Substitutions in a minibinder against a TFIIS N-terminal domain-containing protein

The target is a TFIIS N-terminal domain-containing protein from Pentapetalae.

Target sequence: MGYEDNPCVSGDEPRSPGDAPQAEKGEEDSEMKDLFKIGKKRKRNERSPAEITLLVENVMAVLEVTAEEDTDLNRQEKPAINKLKKLPLLTEVLSKKQLQLEFLDHGVLKLLKNWLEPLPDGSLPNINIRTEILRILNEFPIDLEQYDRREQLKKSGLGKVIMFLSKSHEENRLNRKLAKELVDKWG

Starting binder: EDAFRRALRALQRARNADEFLEVFDEIKGWSPEALRRFAYRAANKPIPLELVELFEEFLEKILRRAEQ

Computed backbone of the complex, before any changes:
Amino acid sequence: MGYEDNPCVSGDEPRSPGDAPQAEKGEEDSEMKDLFKIGKKRKRNERSPAEITLLVENVMAVLEVTAEEDTDLNRQEKPAINKLKKLPLLTEVLSKKQLQLEFLDHGVLKLLKNWLEPLPDGSLPNINIRTEILRILNEFPIDLEQYDRREQLKKSGLGKVIMFLSKSHEENRLNRKLAKELVDKWG
Amino acid sequence: EDAFRRALRALQRARNADEFLEVFDEIKGWSPEALRRFAYRAANKPIPLELVELFEEFLEKILRRAEQ
């Protein structure tokens, strides 16, 4: 797991007022960008396994909180756009081949299910979120010949959400097609 | 209801601050509940990703108006 005292935090934390959750989210974005730059500083050499694990752990935590925040906002009938704001981070990190296995090992399939599933009011997440995640999943290297990966996919609940989207009248034609391709592939 | 849908479509077409302001001007006279419901429903509209910060500011403006 890594160093707890420094879980990807830059050490620059001017916003530690117990009453400012919004400021924490802004600093998490900066911390994520700093971690991304740290990995790039080793351009001539590949990232070490410890650096990859630390990066993935921190990104997963940010993206998990993001989904929880939107769920809570939707429950309150408030606009929920935090996933939309963080979507570029999600697409950037999941496009990195060297990180993809580590993300799988850290439960990214369950994260993607949480991002993609209907909100508490029954509405679908923003169309940009659905489209980008469906595209990512169609390219993601899940080796279904491995029992552990098949069980991971099954236990994540992602397949049920994808099946639902493939048949939903509220989904657009492109996304239904992308979801159907996944259902067939994972089938 | 028709005005509500027309405003949502206008929002989906908005591409800059002036166009978001035009949508706000059309809806600013609505009841607080209608404004809150509009902001809630607007969050799921397909907005270009480069406009998300401006869109967030727009949603905040609607919610502030609903408090008046």

Every structure and every effect on binding described here is a computed prediction, not a measurement.

1. The first variant makes Y40→N/P46→E/L49→I in the binder. Y40, in helix 3, packs against target E77 and hydrogen-bonds to target D121. The loop residue P46 rests on target I127, and L49, in helix 4, contacts target L84, L87 and N128. Predicted affinity turns out far lower, so the starting design remains the incumbent, the best design so far. N40 keeps the hydrogen bond but loses the packing, E46 still meets I127, and I49 only grazes L84 and N128. Losing the ring and the leucine's fit probably costs buried surface.

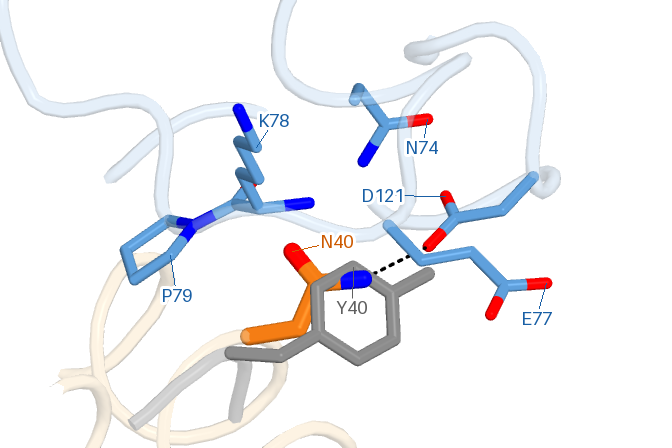
Y40→N near target E77 and D121, with the old side chain in gray, the new one in orange and target residues in blue. Only one of the repeated predictions is pictured each time, with dashes for its possible hydrogen bonds; the text goes by what most predictions agree on, which may be fewer bonds.

2. Y40→Q/N44→M/F55→W replaces the same tyrosine and two lightly engaged residues. Binder N44, in helix 3, brushes the target stretch from S123 to I127, and binder F55, in helix 4, brushes target I81. With these substitutions, the binder is expected to fall far short of the incumbent. No reliable bound arrangement emerges, so there are no new contacts to interpret. Glutamine may be a poor stand-in for the flat ring, but any of the three changes could be responsible.

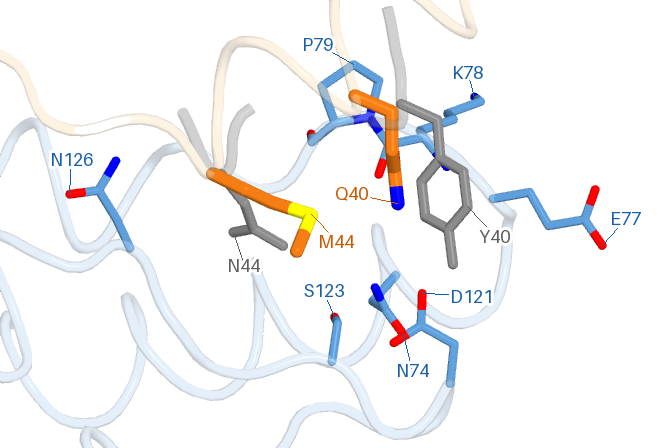
Y40→Q/N44→M, with target E77, D121, S123 and N126 among the residues drawn.

3. In Y40→S/A43→V/I47→M, the tyrosine again changes along with two other residues. Binder A43, in helix 3, packs on target P79 and makes a backbone hydrogen bond to target N126. The binder's loop residue I47 makes a backbone hydrogen bond to target N128. Think of this set as a large downgrade to predicted binding. The binder's placement becomes uncertain. Serine is probably too short to do the work of Y40, and valine may crowd a spot where the binder's backbone comes close to the target.

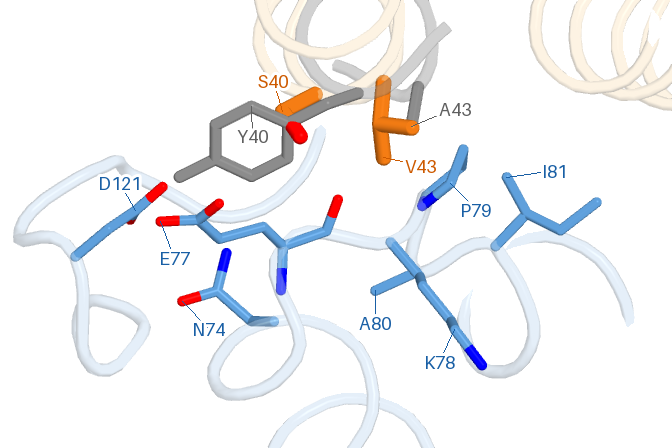
A43→V/Y40→S beside target E77, P79, I81 and D121.

4. F38→L/N44→H alters two residues in binder helix 3. F38 has no consistent contact with the target, and N44 only skims the target's S123–I127 stretch. Computed affinity comes out far lower, and the complex cannot be modelled with confidence. The original contacts do not explain this. F38 might support the binder's own fold, or histidine might suit position 44 poorly.

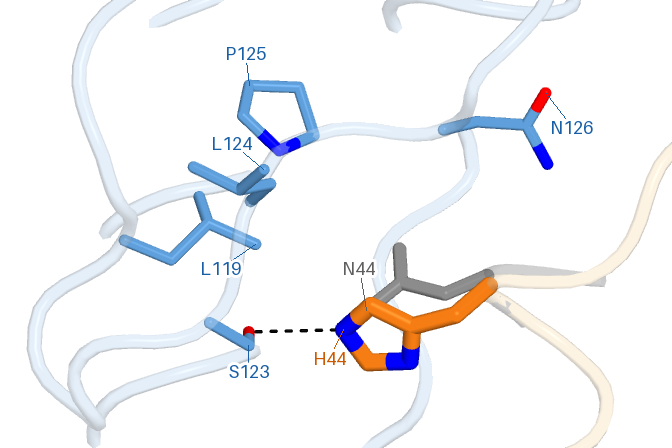
N44→H next to target L119 and the S123–N126 segment.

5. A43→I/F55→Y enlarges the binder alanine that sits on target P79 and adds a hydroxyl to the phenylalanine grazing target I81. As long as this pair is included, the binder is predicted to trail the incumbent by a wide margin. I43 keeps the backbone bond to target N126 but packs on I81 instead of P79, while Y55 remains peripheral. The binder shifts, with its V52 gaining contact with I81 and its L59 losing it. A plausible reading is that the branched side chain does not fit the alanine's space and displaces the binder.

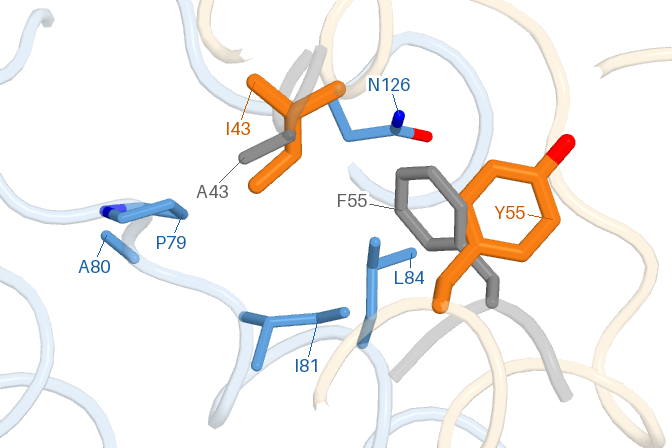
A43→I/F55→Y near target P79, I81 and N126.

6. A39→R/K45→P/P46→A changes the binder's helix 3 and the loop after it. A39 packs on target P79, the backbone of K45 hydrogen-bonds to target N126, and P46 lies against target I127. The combination amounts to a severe downgrade in predicted binding, with no dependable docked structure. Proline lacks an amide hydrogen and restricts the backbone, so moving it along by one position could distort the loop. Arginine may also be too bulky beside P79.

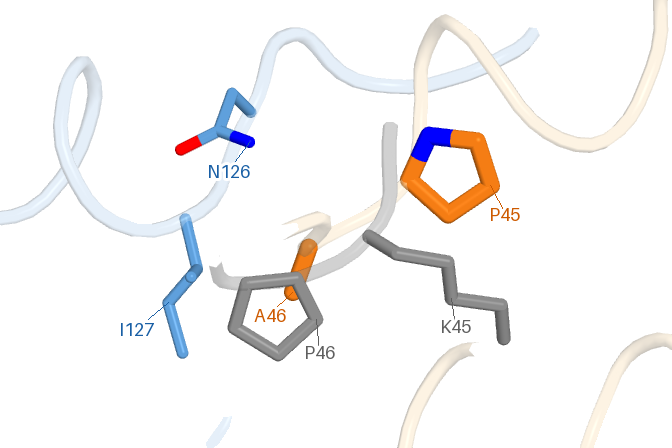
P46→A/K45→P alongside target N126 and I127.

7. N44→F/I47→V/L63→E replaces the binder asparagine that skims target S123–I127, the isoleucine whose backbone bonds to target N128, and a helix 4 leucine that packs on target P79. Predicted affinity turns out higher, and this variant becomes the incumbent. F44 packs on target L119 and S123, V47 preserves the backbone bond, and E63 makes no lasting contact. Binder Y40 gains a hydrogen bond to target N74, while binder L49 loses its packing on target L87. The likeliest source of the gain is the ring covering nonpolar surface at L119, although no variant tests it alone.

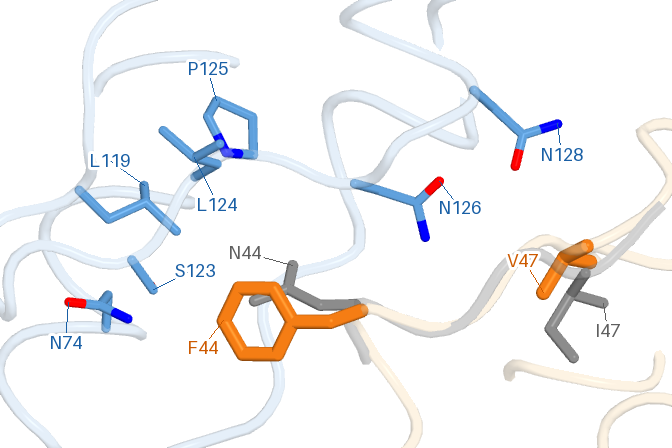
N44→F/I47→V with target L119, S123, N126 and N128.

8. A43→Y/E56→M/L59→P changes the alanine on target P79 and two residues in binder helix 4. E56 packs on target I81 and K85 and forms a salt bridge with K85, while L59 packs on I81. Carrying these substitutions, the binder is expected to perform far below the incumbent, and it finds no convincing position on the target. Each is a possible liability: tyrosine needs much more room than alanine, methionine cannot form a salt bridge, and proline tends to break a helix.

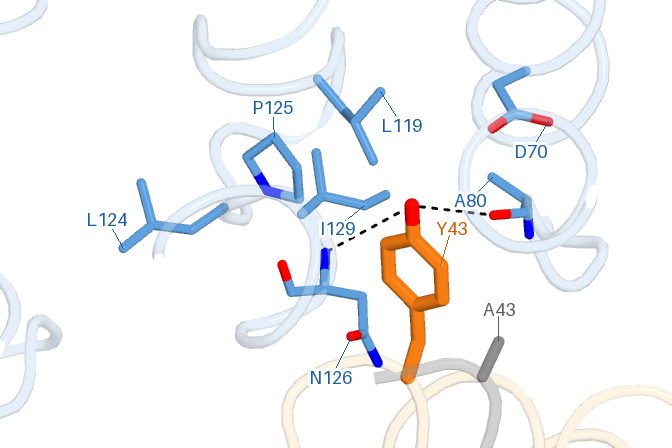
A43→Y among target residues including A80, L119, L124 and N126.

9. A39→M/A43→I/E56→W puts larger hydrophobic side chains at three binder positions. A39 now only grazes target P79, A43 packs on it, and E56 pairs with target K85. Think of this as a major downgrade to computed binding. No trustworthy complex is obtained. Crowding near P79 and the missing charge pair are both reasonable explanations, and the added nonpolar bulk does not appear to compensate.

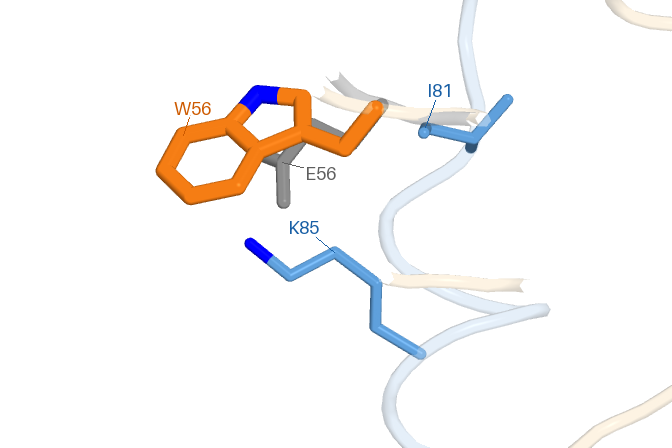
E56→W near target I81 and K85, with the variant laid onto the earlier design's pose.

10. K45→A/E60→R trims the binder's loop lysine, whose backbone bonds to target N126, and reverses the charge of a helix 4 glutamate with no regular target contact. Modelled affinity comes out higher, and the variant takes over as incumbent. A45 retains the bond, which evidently does not require the lysine side chain. Binder L49 gains packing on target L84, L87 and N128, while binder P46 comes off target I127. R60 lies near the like charge of target K85, which would ordinarily be unfavorable. Better seating of L49 may account for the gain, but neither substitution can be credited separately.

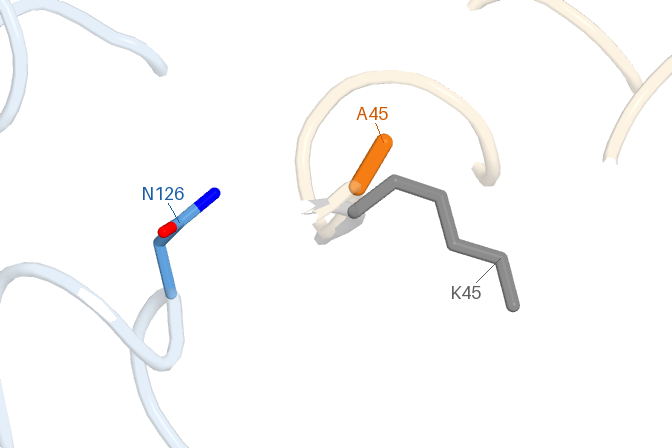
K45→A beside target N126.

11. A3→P/F4→M/P32→G changes two residues in binder helix 1 and one in helix 3, none in sustained contact with the target. With this set included, the binder is predicted to outbind the incumbent, and it is carried forward. The new residues also stay off the interface. Binder Y40 loses its bond to target N74, L49 loses its packing on target L84, and E63 is left without packing on target P79. These contacts do not explain the improvement, which may arise indirectly through the binder's fold.

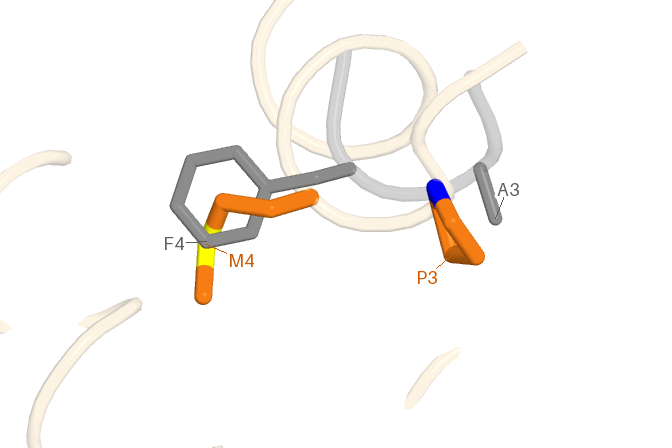
A3→P/F4→M, with no target residue close enough to be drawn.

12. E22→R/I62→L/R65→Q changes one residue in binder helix 2 and two in helix 4, again with no stable target contacts. This set is a downgrade to predicted binding, though not a drastic one, and the incumbent stays. None of the replacements engages the target, and binder Y40 regains its hydrogen bond to target N74. The interface offers no clear cause. That bond has now accompanied both a gain and a loss, so it is a poor guide to the outcome.

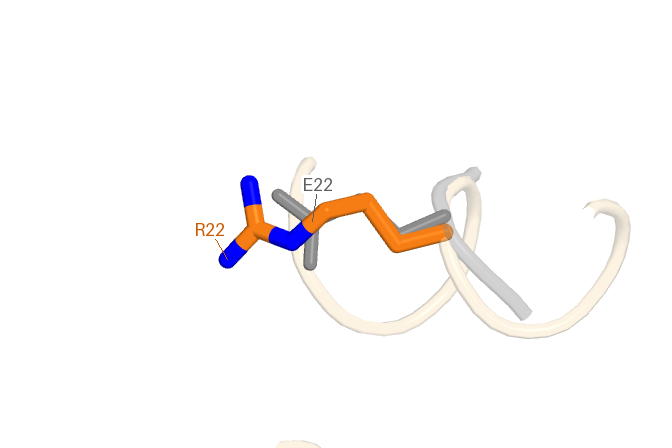
E22→R, with no target residue near enough to appear.

13. A39→E/F44→H/V52→I replaces the binder alanine grazing target P79, the phenylalanine on target L119 and S123, and a helix 4 valine that packs on target L84 and K85. Predicted affinity turns out far lower. E39 packs on P79, and I52 keeps the valine's partners. H44 hydrogen-bonds to S123 and the backbone of target L124 but does not pack on L119. Polar bonds, which must compete with water, may be a poor exchange for nonpolar packing here. Placing a charge against P79 could add to the cost.

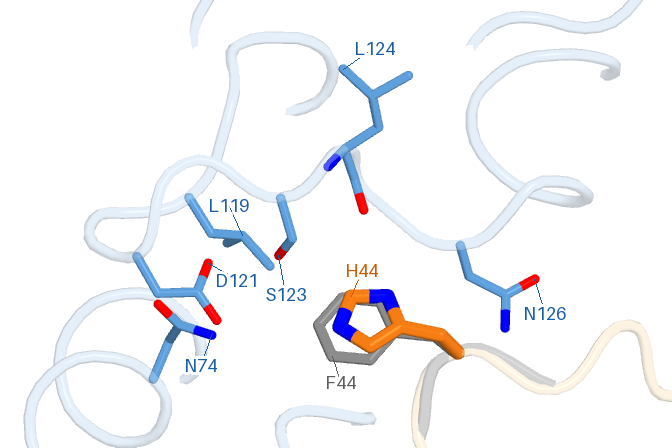
F44→H with target L119, S123 and L124.

14. F44→E/L49→M/V52→A alters three hydrophobic contacts of the binder: F44 on target L119 and S123, L49 on target L87 and N128, and V52 on target L84 and K85. With these changes in place, the binder is expected to lag far behind the incumbent. Its binding mode is left unresolved. Glutamate would bring a charge to L119, methionine is more flexible than leucine, and alanine fills less space than valine, so the packing may suffer at several places at once.

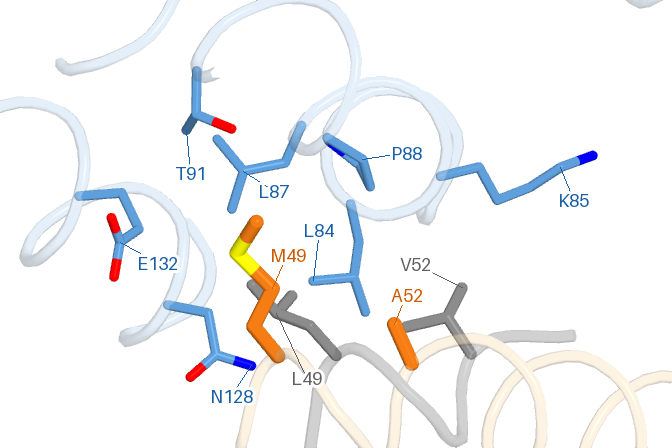
L49→M/V52→A near target L84, K85, L87 and N128.

15. A39→R/Y40→F/L49→F changes the binder alanine beside target P79, the leucine on target L87 and N128, and the tyrosine, which now packs on target E77 and K78 while bonding to D121. Think of the combination as a steep downgrade to modelled binding. It yields no credible placement on the target. F40 keeps the ring but has no hydroxyl to offer D121, and R39 and F49 may be too large for their sites.

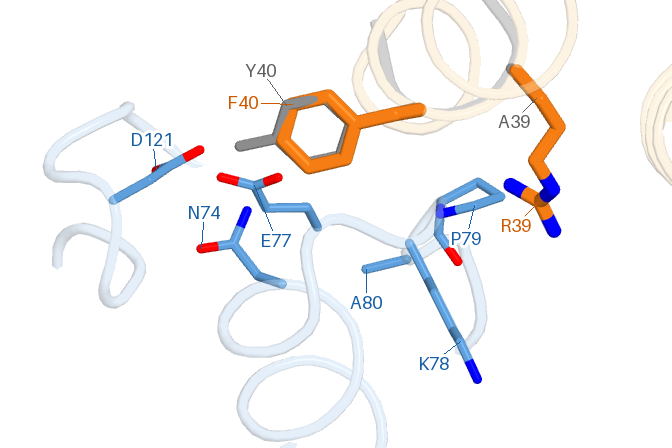
Y40→F/A39→R near target E77, K78, P79 and D121, with the variant superimposed on the earlier design's pose.

16. L49→Y/E56→K replaces the binder leucine on target L87 and N128 and the glutamate that forms a salt bridge with target K85. Computed affinity comes out far lower, with no well-defined complex, and the incumbent is retained. Lysine would turn the attraction to K85 into repulsion. Tyrosine may also fit poorly in a site that seems to suit the shape of leucine.

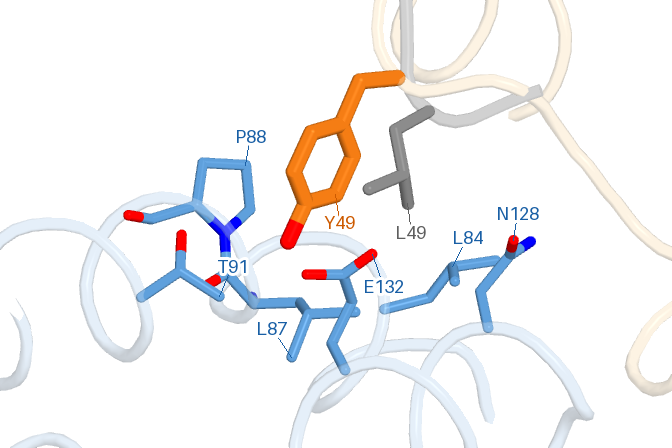
L49→Y near target L84, L87 and N128, with the variant overlaid on the earlier design's pose.

The best design is variant 11, which carries A3→P/F4→M/P32→G/N44→F/K45→A/I47→V/E60→R/L63→E. It is predicted to bind far better than the starting design, and its interface is modelled with confidence.

Final binder: EDPMRRALRALQRARNADEFLEVFDEIKGWSGEALRRFAYRAAFAPVPLELVELFEEFLRKIERRAEQ

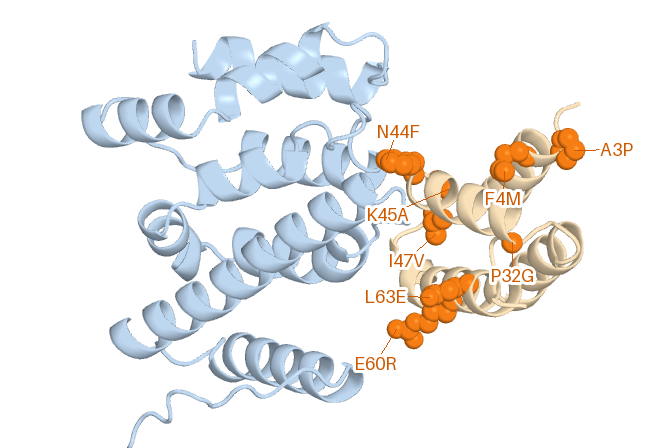
The whole final complex, with the target in pale blue, the binder in pale orange and side chains that differ from the start as orange spheres.

The predictions favor a binder that holds the target's loops with helix 3 and the loop after it, and covers the target's I81–L87 region with helix 4. Because substitutions were always made in groups, the preference at each position is an inference.

In helix 3, binder position 40 favors tyrosine, which can pack on target E77 and K78 while hydrogen-bonding to D121. Positions 39 and 43, near target P79, favor alanine, and every variant that enlarges either is predicted to bind far worse. Position 44 favors a nonpolar ring, phenylalanine, against target L119 and S123. In the loop, positions 45 and 47 bond to target N126 and N128 through the backbone, and alanine and valine are sufficient there.

In helix 4, the predictions favor medium-sized aliphatic side chains: L49 against target L87 and N128, V52 against L84 and K85, and L59 against I81. Position 56 favors glutamate to pair with target K85, even though an arginine at position 60 is tolerated nearby. They argue against added bulk at 39, 43 or 49, polar residues at 44, proline at 45 or 59, and giving up either the tyrosine at 40 or the negative charge at 56.